The target is a PASTA domain-containing protein from Mycolicibacterium diernhoferi.

Target sequence: MSVALAPAANAAPSVWVMPDLQGMNLAKAQELYSSTVGESGPWLEYISNAGPYAGSVRSLSVWQVCKQSPSPGRKINAKSWTAVAVNRPGQC

Starting binder: MEKLLEKFEKTFNKYVKTRSKKEEDEIESILQEFSEKYFGKKVKNPELDDKFRNLGFYALAFGHDPSFRKKVEQALKELKEVVKKQ

Backbone model:
């Protein structure tokens, strides 16, 4: 069962390119983000205009991404902080 | 940690005045460096994590809404206090 060690030791990077999520519906933005970084990437965090936090963002499909951090195209890894600021559609 | 927060403060103060992409990119780089070095569940300082997350959230909000300026400043002050207390 040496396979588990060999694949983890190869040059396959845990570095991704931050996708462009700006303007997207948040549910679709999360899907694109997840497809980019998979399960090993950092969790995407959300802040609404009502204040910080994922706790206040209950239904993803009702929000639009206004701004993201880091910017599209930036390299990220598992320790990166990745977040989007969201508002109701048209309220950016 | 302290040097990164000093750099954040200087860059943010300039960003408030310029609103330029250059300062925005530098803020982003500082937050990412802090995150990569100090953020995460293996860090045994949850107060540090909470204060960093607040700073990051308000800095991001400030990028599209300048009314968050004072919240960034307060979050930075609180993070500095945590860093000093260790």

All structures here are computed, so every effect on binding is a prediction rather than a measurement.

## Step 1: Gly56

Gly56, in the binder's third helix, grazes target Trp81. Does the Gly56→Arg variant lose predicted affinity?

Result: Yes, predicted affinity is lost, and the starting design remains the running best. Arg56 lies against target Trp81, but binder Phe39 and Phe52 lose that ring, and binder Gln32 leaves target Pro70. The long side chain probably crowds out its neighbours.

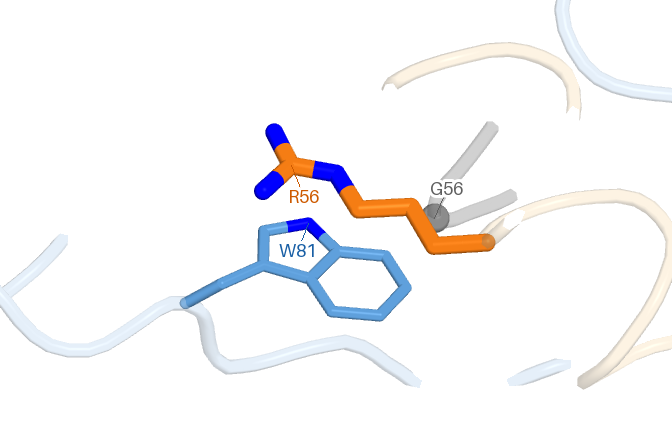
Gly56→Arg beside target Trp81, with the old side chain gray, the new one orange and target residues blue. These views use one predicted model apiece and draw its polar contacts as dashes; the text follows the consensus of the predictions, so the two can differ.

## Step 2: Arg53

On the same helix, binder Arg53 forms a salt bridge with target Glu45. Is predicted binding better after Arg53→Lys, or not?

Result: Not better; it is essentially unchanged in the model, so arginine stays. Lysine keeps the positive charge and the bridge. Binder Phe39 slips off target Trp81, apparently at little cost.

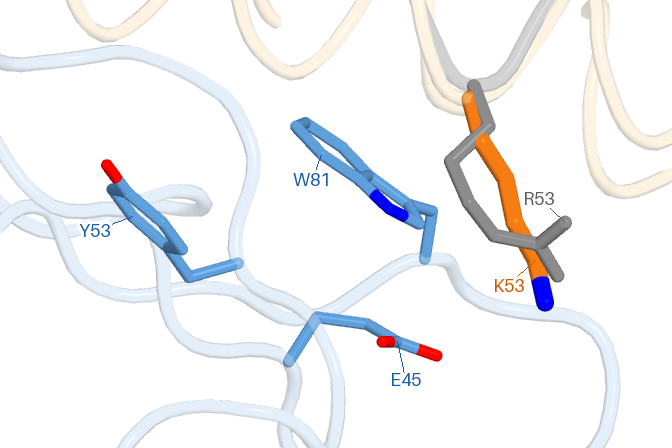
Arg53→Lys with target Glu45, Tyr53 and Trp81.

## Step 3: Gln74

Gln74, in the binder's fourth helix, has no lasting contact with the target. True or false: relative to the running best, Gln74→Lys is predicted to favor binding.

Result: False; predicted binding is about the same, and the swap is dropped. Lysine finds no partner either, which likely explains the indifference. Elsewhere, binder Gln32 trades target Pro70 for Ser80.

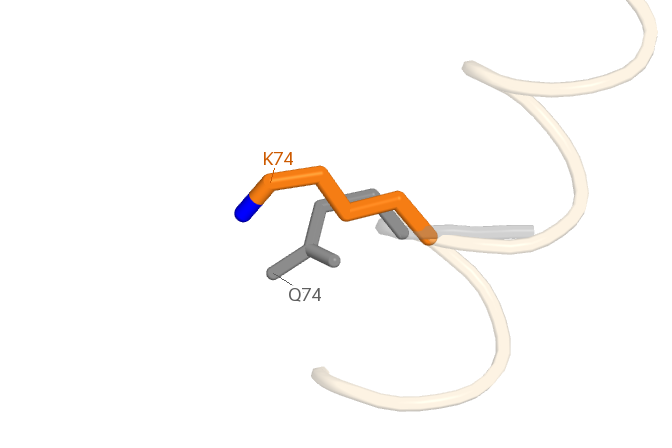
Gln74→Lys, with no target residue near enough to draw.

## Step 4: Phe39 and Gly56

Phe39, in a binder loop, rests against target Trp81, the ring that binder Gly56 grazes. Does the variant with Phe39→Tyr and Gly56→Ala lose predicted affinity?

Result: Yes, computed affinity falls, and neither swap is kept. Ala56 meets target Trp81, while Tyr39 only skims target Glu45, Lys79 and Trp81. Both replacements for Gly56 accompany a loss, suggesting that space there is tight, though the tyrosine could also be responsible here.

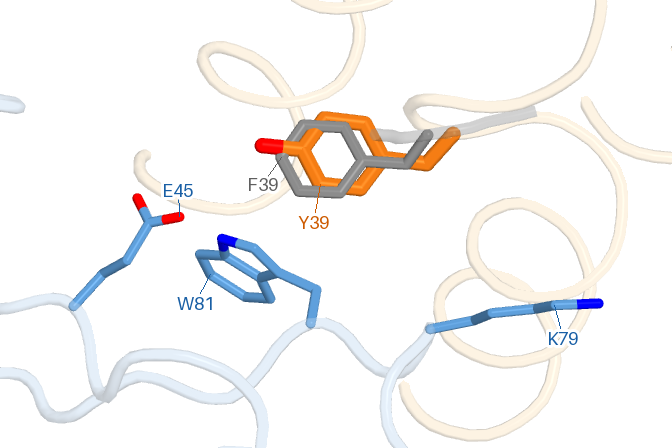
Phe39→Tyr with target Glu45, Lys79 and Trp81.

## Step 5: Gln32

Gln32, in the binder's second helix, lies against target Pro70 and Arg74 and hydrogen-bonds to the backbone of target Trp81. Is predicted binding better after Gln32→Ile, or not?

Result: It is not. Modelled binding is worse, so glutamine stays. Ile32 retains only target Pro70. Binder Glu28 loses its salt bridge to target Arg74, and binder Ser35 its bonds to the backbone of target Lys79 and Trp81, although binder Phe68 gains target Asn49. Isoleucine's side chain cannot hydrogen-bond, which plausibly unsettles this polar network.

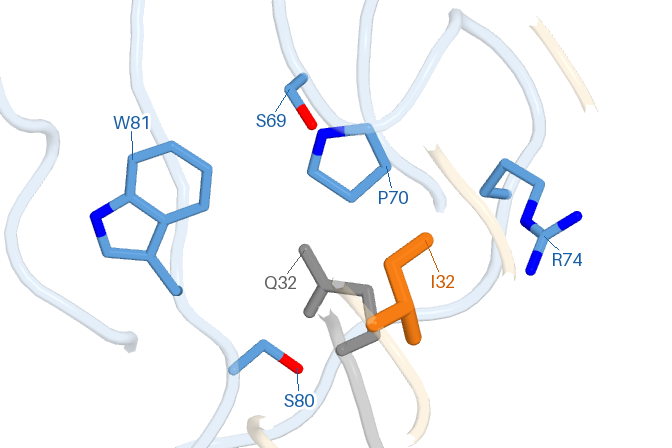
Gln32→Ile with target Ser69, Pro70, Arg74, Ser80 and Trp81.

## Step 6: Arg53 and Leu60

Binder Arg53 pairs with target Glu45. Further along the third helix, Leu60 sits across the target's strands, on Lys67, Gln68, Ser69, Ala83, Val84 and Ala85. True or false: Arg53→Tyr with Leu60→Ser is predicted to favor binding.

Result: False; the pair is expected to disfavor binding strongly and is discarded. No reliable bound arrangement emerges. Small, polar serine probably cannot cover the surface that leucine buries, but the salt bridge is removed too.

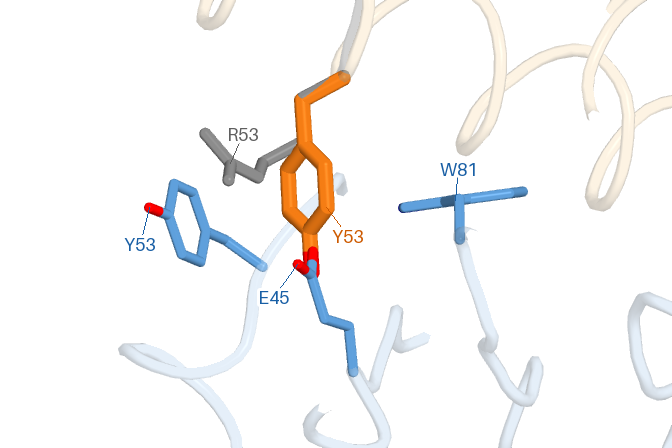
Arg53→Tyr, overlaid on the earlier design's pose, with target Glu45, Tyr53 and Trp81.

## Step 7: Glu36 and His64

In the binder, second-helix Glu36 hydrogen-bonds to target Asn77, and third-helix His64 leans on target Lys67. Does the variant with Glu36→Arg and His64→Gln lose predicted affinity?

Result: Yes, predicted affinity drops, and both swaps are set aside. Gln64 touches target Cys66 and Lys67, but Arg36 merely brushes target Lys79, and binder Ser29 loses its hydrogen bond to target Arg74. The missing hydrogen bonds may explain the loss, though neither swap is tested alone.

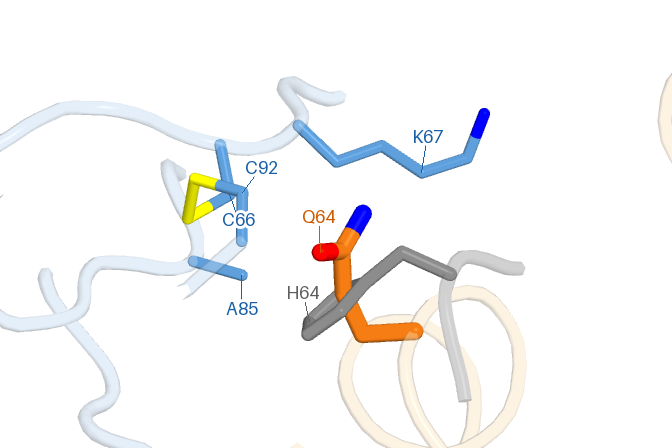
His64→Gln with target Cys66, Lys67, Ala85 and Cys92.

## Step 8: Phe39

Return to binder Phe39, resting on target Trp81. Is predicted binding better after Phe39→Ile, or not?

Result: Not better; computed binding hardly moves, and phenylalanine stays. Ile39 makes no persistent target contact, so this pairing of aromatic rings seems dispensable.

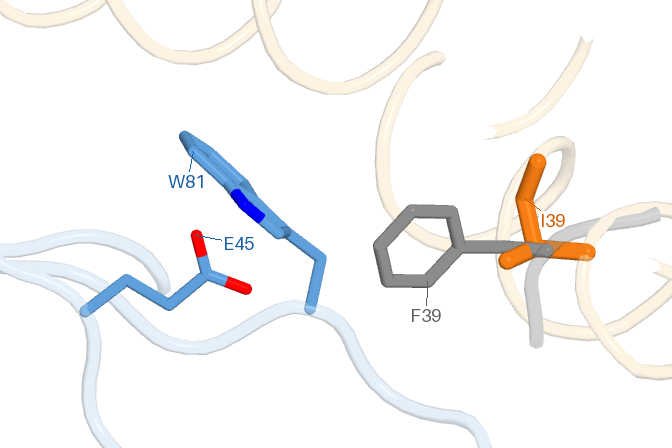
Phe39→Ile with target Glu45 and Trp81.

## Step 9: Glu24 and Arg53

Glu24, in the binder's second helix, forms a salt bridge with target Lys67, as binder Arg53 does with target Glu45. True or false: Glu24→Lys with Arg53→Lys is predicted to favor binding over the running best.

Result: False; predicted binding is far weaker, and neither is kept. The model cannot place the binder with confidence. Since Arg53→Lys alone is tolerated, suspicion falls on Lys24, which would set a positive charge against target Lys67.

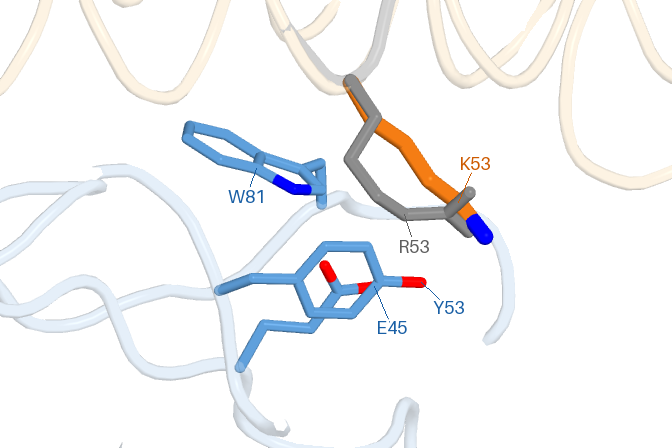
Arg53→Lys, overlaid on the earlier design's pose, with target Glu45, Tyr53 and Trp81.

## Step 10: Phe57 and Tyr58

In the binder's third helix, Phe57 presses on target Ile47 and Pro52, while Tyr58 just reaches that proline. Does the variant with Phe57→Tyr and Tyr58→Leu lose predicted affinity?

Result: Yes, modelled affinity is lost, and the pair is dropped. Tyr57 keeps both partners and adds target Gly51, Leu58 has no stable contact, and binder Gln32 leaves target Pro70. A hydroxyl may suit this nonpolar patch poorly, or the ring at 58 may be missed.

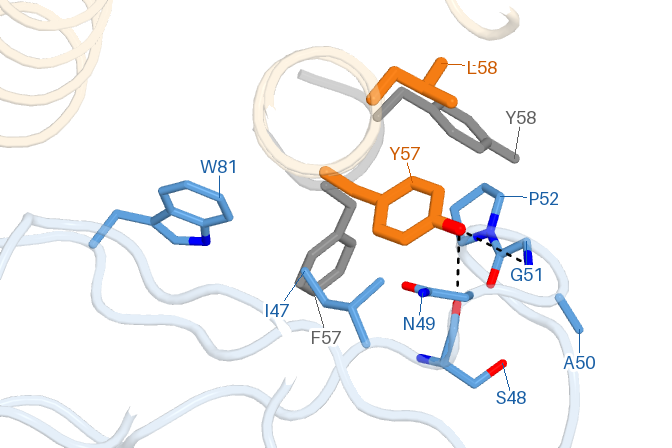
Phe57→Tyr and Tyr58→Leu with target residues including Ile47, Gly51 and Pro52.

## Step 11: Arg53 and Leu60 again

Recall that binder Arg53 bridges to target Glu45 and binder Leu60 covers the strands around target Gln68 and Val84. Is predicted binding better after Arg53→Phe with Leu60→Ser, or not?

Result: It is not. Computed binding is much worse, so both are discarded. Again there is no trustworthy pose to inspect. Ser60 is shared with step 6, hinting that the leucine matters, but both variants also put an aromatic ring at 53.

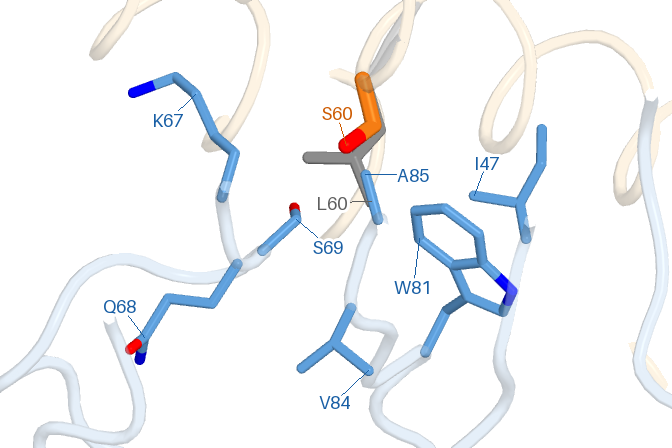
Leu60→Ser, overlaid on the earlier design's pose, with target residues including Lys67, Gln68, Ser69, Val84 and Ala85.

## Step 12: Phe68

Phe68, in the binder's fourth helix, lightly touches target Asn49. True or false: relative to the running best, Phe68→Gln is predicted to favor binding.

Result: False; binding is expected to be largely unaffected, and phenylalanine stays. Gln68 holds no target residue steadily, so the original glancing contact probably contributes little.

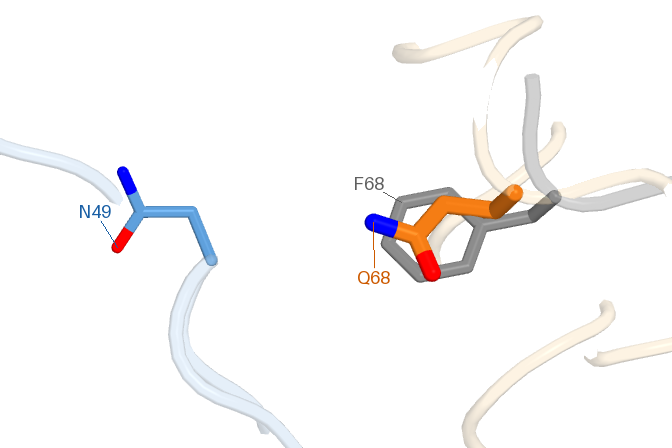
Phe68→Gln with target Asn49.

## Step 13: Glu28 and Arg53

Glu28, in the binder's second helix, nestles against target Pro70, Ser71 and Arg74. It hydrogen-bonds to the serine's backbone and side chain and forms a salt bridge with the arginine. Binder Arg53 pairs with target Glu45. Does the variant with Glu28→Val and Arg53→Glu lose predicted affinity?

Result: Yes, the predicted loss is large, and neither swap survives. The binder's placement is uncertain, but chemistry suggests two causes: valine cannot make glutamate's polar bonds, and Glu53 would face a like charge on target Glu45.

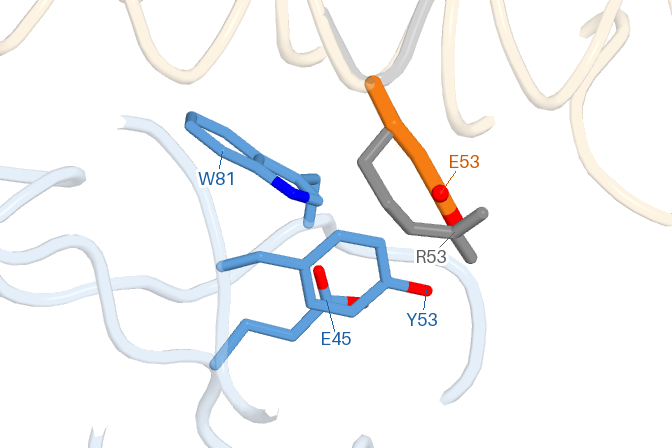
Arg53→Glu, overlaid on the earlier design's pose, with target Glu45, Tyr53 and Trp81.

## Step 14: Gly63 and His64

In the binder's third helix, Gly63 grazes target Lys67 and His64 rests on it. Is predicted binding better after Gly63→Ser with His64→Tyr, or not?

Result: Better, yes, in the model, and both swaps enter the running best. Ser63 still only grazes target Lys67, while Tyr64 contacts both that lysine and target Ala85. The larger ring plausibly covers more of the strand surface, although serine, which generally suits a helix better than glycine, may share the credit.

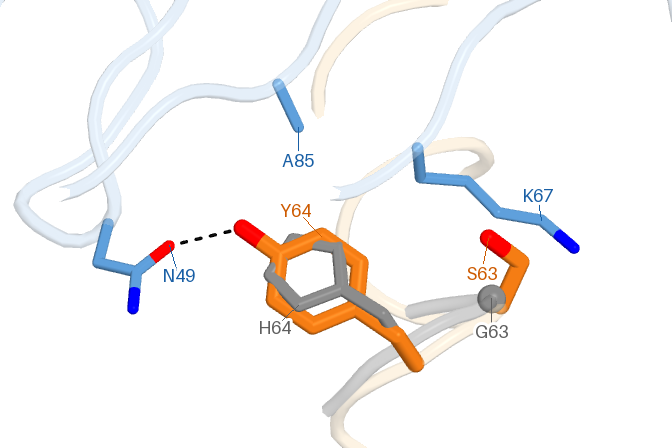
Gly63→Ser and His64→Tyr with target Asn49, Lys67 and Ala85.

## Step 15: Glu28 and Tyr64

Binder Glu28 engages target Pro70, Ser71 and Arg74, and the new Tyr64 covers target Lys67 and Ala85. True or false: Glu28→Asn with Tyr64→Arg is predicted to favor binding.

Result: False; the pair sharply disfavors predicted binding and is dropped. No dependable complex is found. Asparagine is shorter than glutamate and uncharged, while arginine brings positive charge toward target Lys67, so either could do the damage.

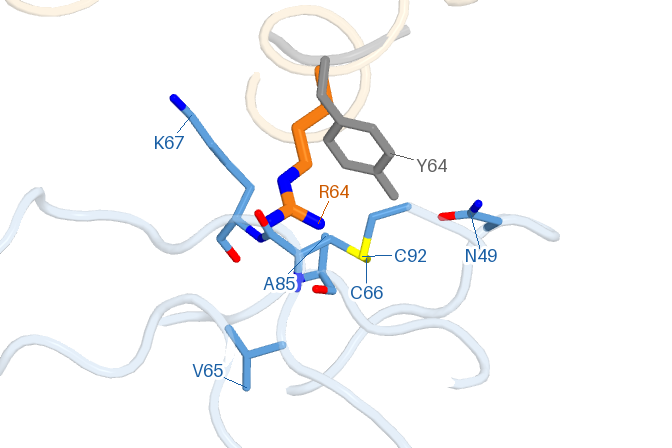
Tyr64→Arg, overlaid on the earlier design's pose, with target residues including Cys66, Lys67, Ala85 and Cys92.

## Step 16: Ser29 and Glu36

In the running best, second-helix Ser29 hydrogen-bonds to target Arg74. Binder Glu36 now lies against target Asn77 and Lys79 and hydrogen-bonds to target Ser80. Does the variant with Ser29→Asn and Glu36→Gln lose predicted affinity?

Result: No, it gains predicted affinity and becomes the running best. Asn29 keeps the bond to target Arg74, and Gln36 bonds to both target Asn77 and Ser80, while binder Gln32 gives up a bond to that serine. An amide can both donate and accept hydrogen bonds, which may suit this target loop, but the two swaps' effects are not separated.

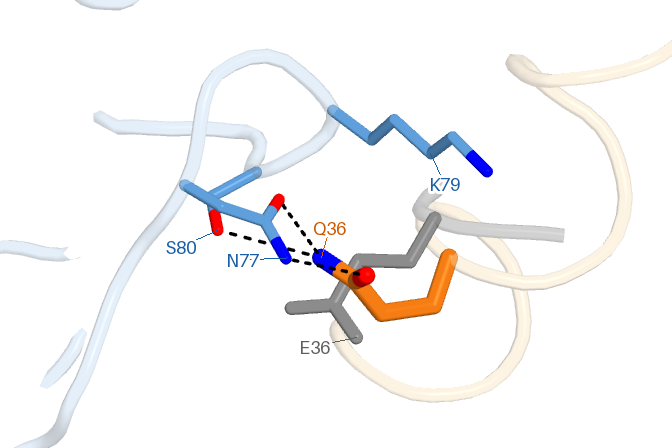
Glu36→Gln with target Asn77, Lys79 and Ser80.

## Step 17: Arg53 again

Binder Arg53 lies along target Glu45 and still forms its salt bridge. Is predicted binding better after Arg53→Gln, or not?

Result: Not better; modelled binding is about the same, so arginine stays. Gln53 only brushes target Glu45 and Trp81. The bridge therefore seems to add little, and its removal alone is unlikely to explain steps 6, 11 and 13.

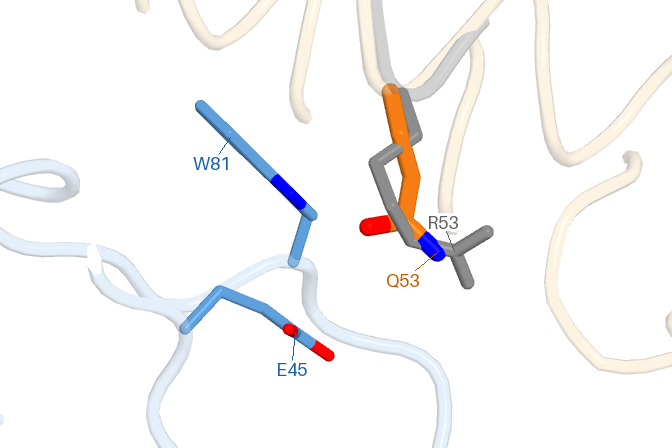
Arg53→Gln with target Glu45 and Trp81.

## Step 18: Phe57

Binder Phe57 now sits against target Glu45, Ile47 and Trp81. True or false: relative to the running best, Phe57→Leu is predicted to favor binding.

Result: True, and the predicted gain is large, so the swap is carried forward. Leu57 keeps those partners and adds target Pro52. Binder Ala61 also meets target Ile47, and binder Tyr64 reaches target Cys92. A smaller, branched hydrophobic side chain probably lets the helix settle better than either phenylalanine or tyrosine allows.

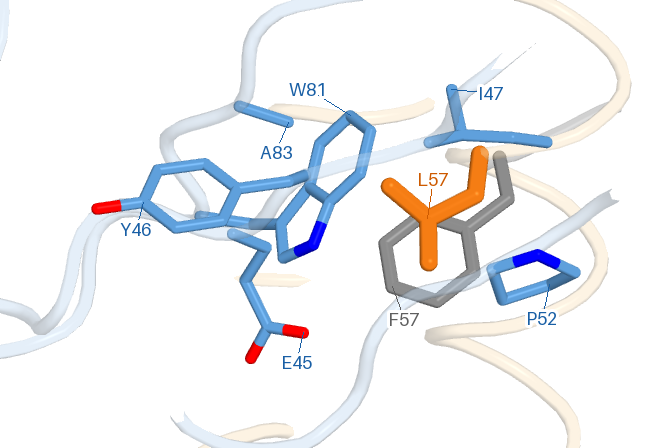
Phe57→Leu with target residues including Glu45, Ile47, Pro52 and Trp81.

## Step 19: Gln32 and Gln36

Binder Gln32 touches target Pro70 and Arg74 and bonds to the backbone of target Trp81, while binder Gln36 bonds to target Asn77 and Ser80. Does the variant with Gln32→Asn and Gln36→Trp lose predicted affinity?

Result: Yes, computed affinity falls steeply, and both glutamines stay. Asn32 only skims target Ser69, Pro70 and Arg74, and Trp36 scarcely reaches target Lys75, Asn77 and Ser80. Binder Ser35 loses its bond to the backbone of target Lys79, and binder Ser63 its contact with target Lys67. Asparagine may be too short, and tryptophan too bulky, to sustain the hydrogen bonds.

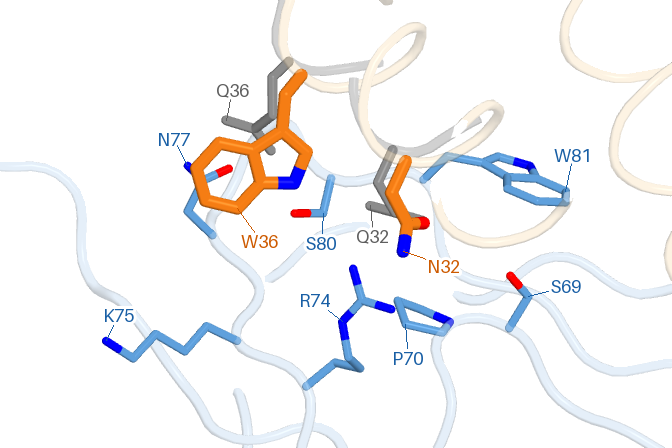
Gln32→Asn and Gln36→Trp with target residues including Pro70, Arg74, Asn77, Ser80 and Trp81.

## What the target wants

The best design overall comes from step 18. It carries Ser29→Asn, Glu36→Gln, Phe57→Leu, Gly63→Ser and His64→Tyr, and is predicted to bind far better than the start, with a confidently modelled interface.

Final binder: MEKLLEKFEKTFNKYVKTRSKKEEDEIENILQEFSQKYFGKKVKNPELDDKFRNLGLYALAFSYDPSFRKKVEQALKELKEVVKKQ

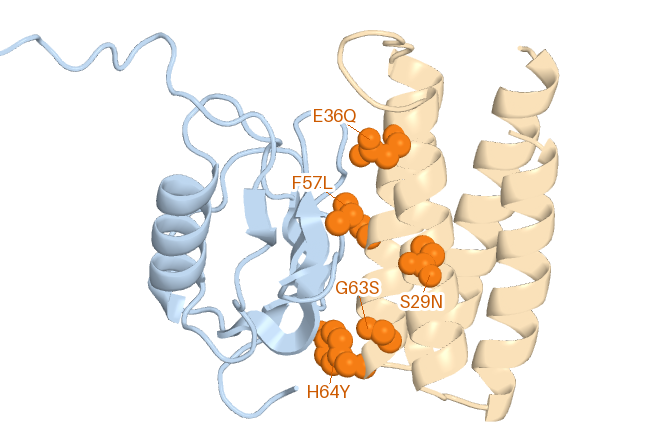
The final complex, with the target pale blue, the binder pale orange and side chains that differ from the start as orange spheres.

On the binder's second helix, the predictions favor a polar face. Acidic Glu24 and Glu28 meet target Lys67 and Arg74, respectively. Binder Gln32 and Ser35 hydrogen-bond to the target's backbone around Trp81, while amides at 29 and 36 bond to target Arg74, Asn77 and Ser80.

On the third helix, they favor a close hydrophobic fit: binder Leu57 against target Ile47, Pro52 and Trp81, binder Leu60 across the strands, and binder Tyr64, alongside Ser63, over target Lys67. Leu57 is the only gain traced to a single swap. Binder positions 39, 53, 68 and 74 tolerate the single swaps tried.

The predictions argue against crowding binder position 56 or giving up the glutamine at 32. Less certainly, because the evidence comes from paired swaps, they also discourage removing the acids at 24 and 28, shrinking Leu60 to serine, placing arginine at 36 or 64, and putting tryptophan at 36.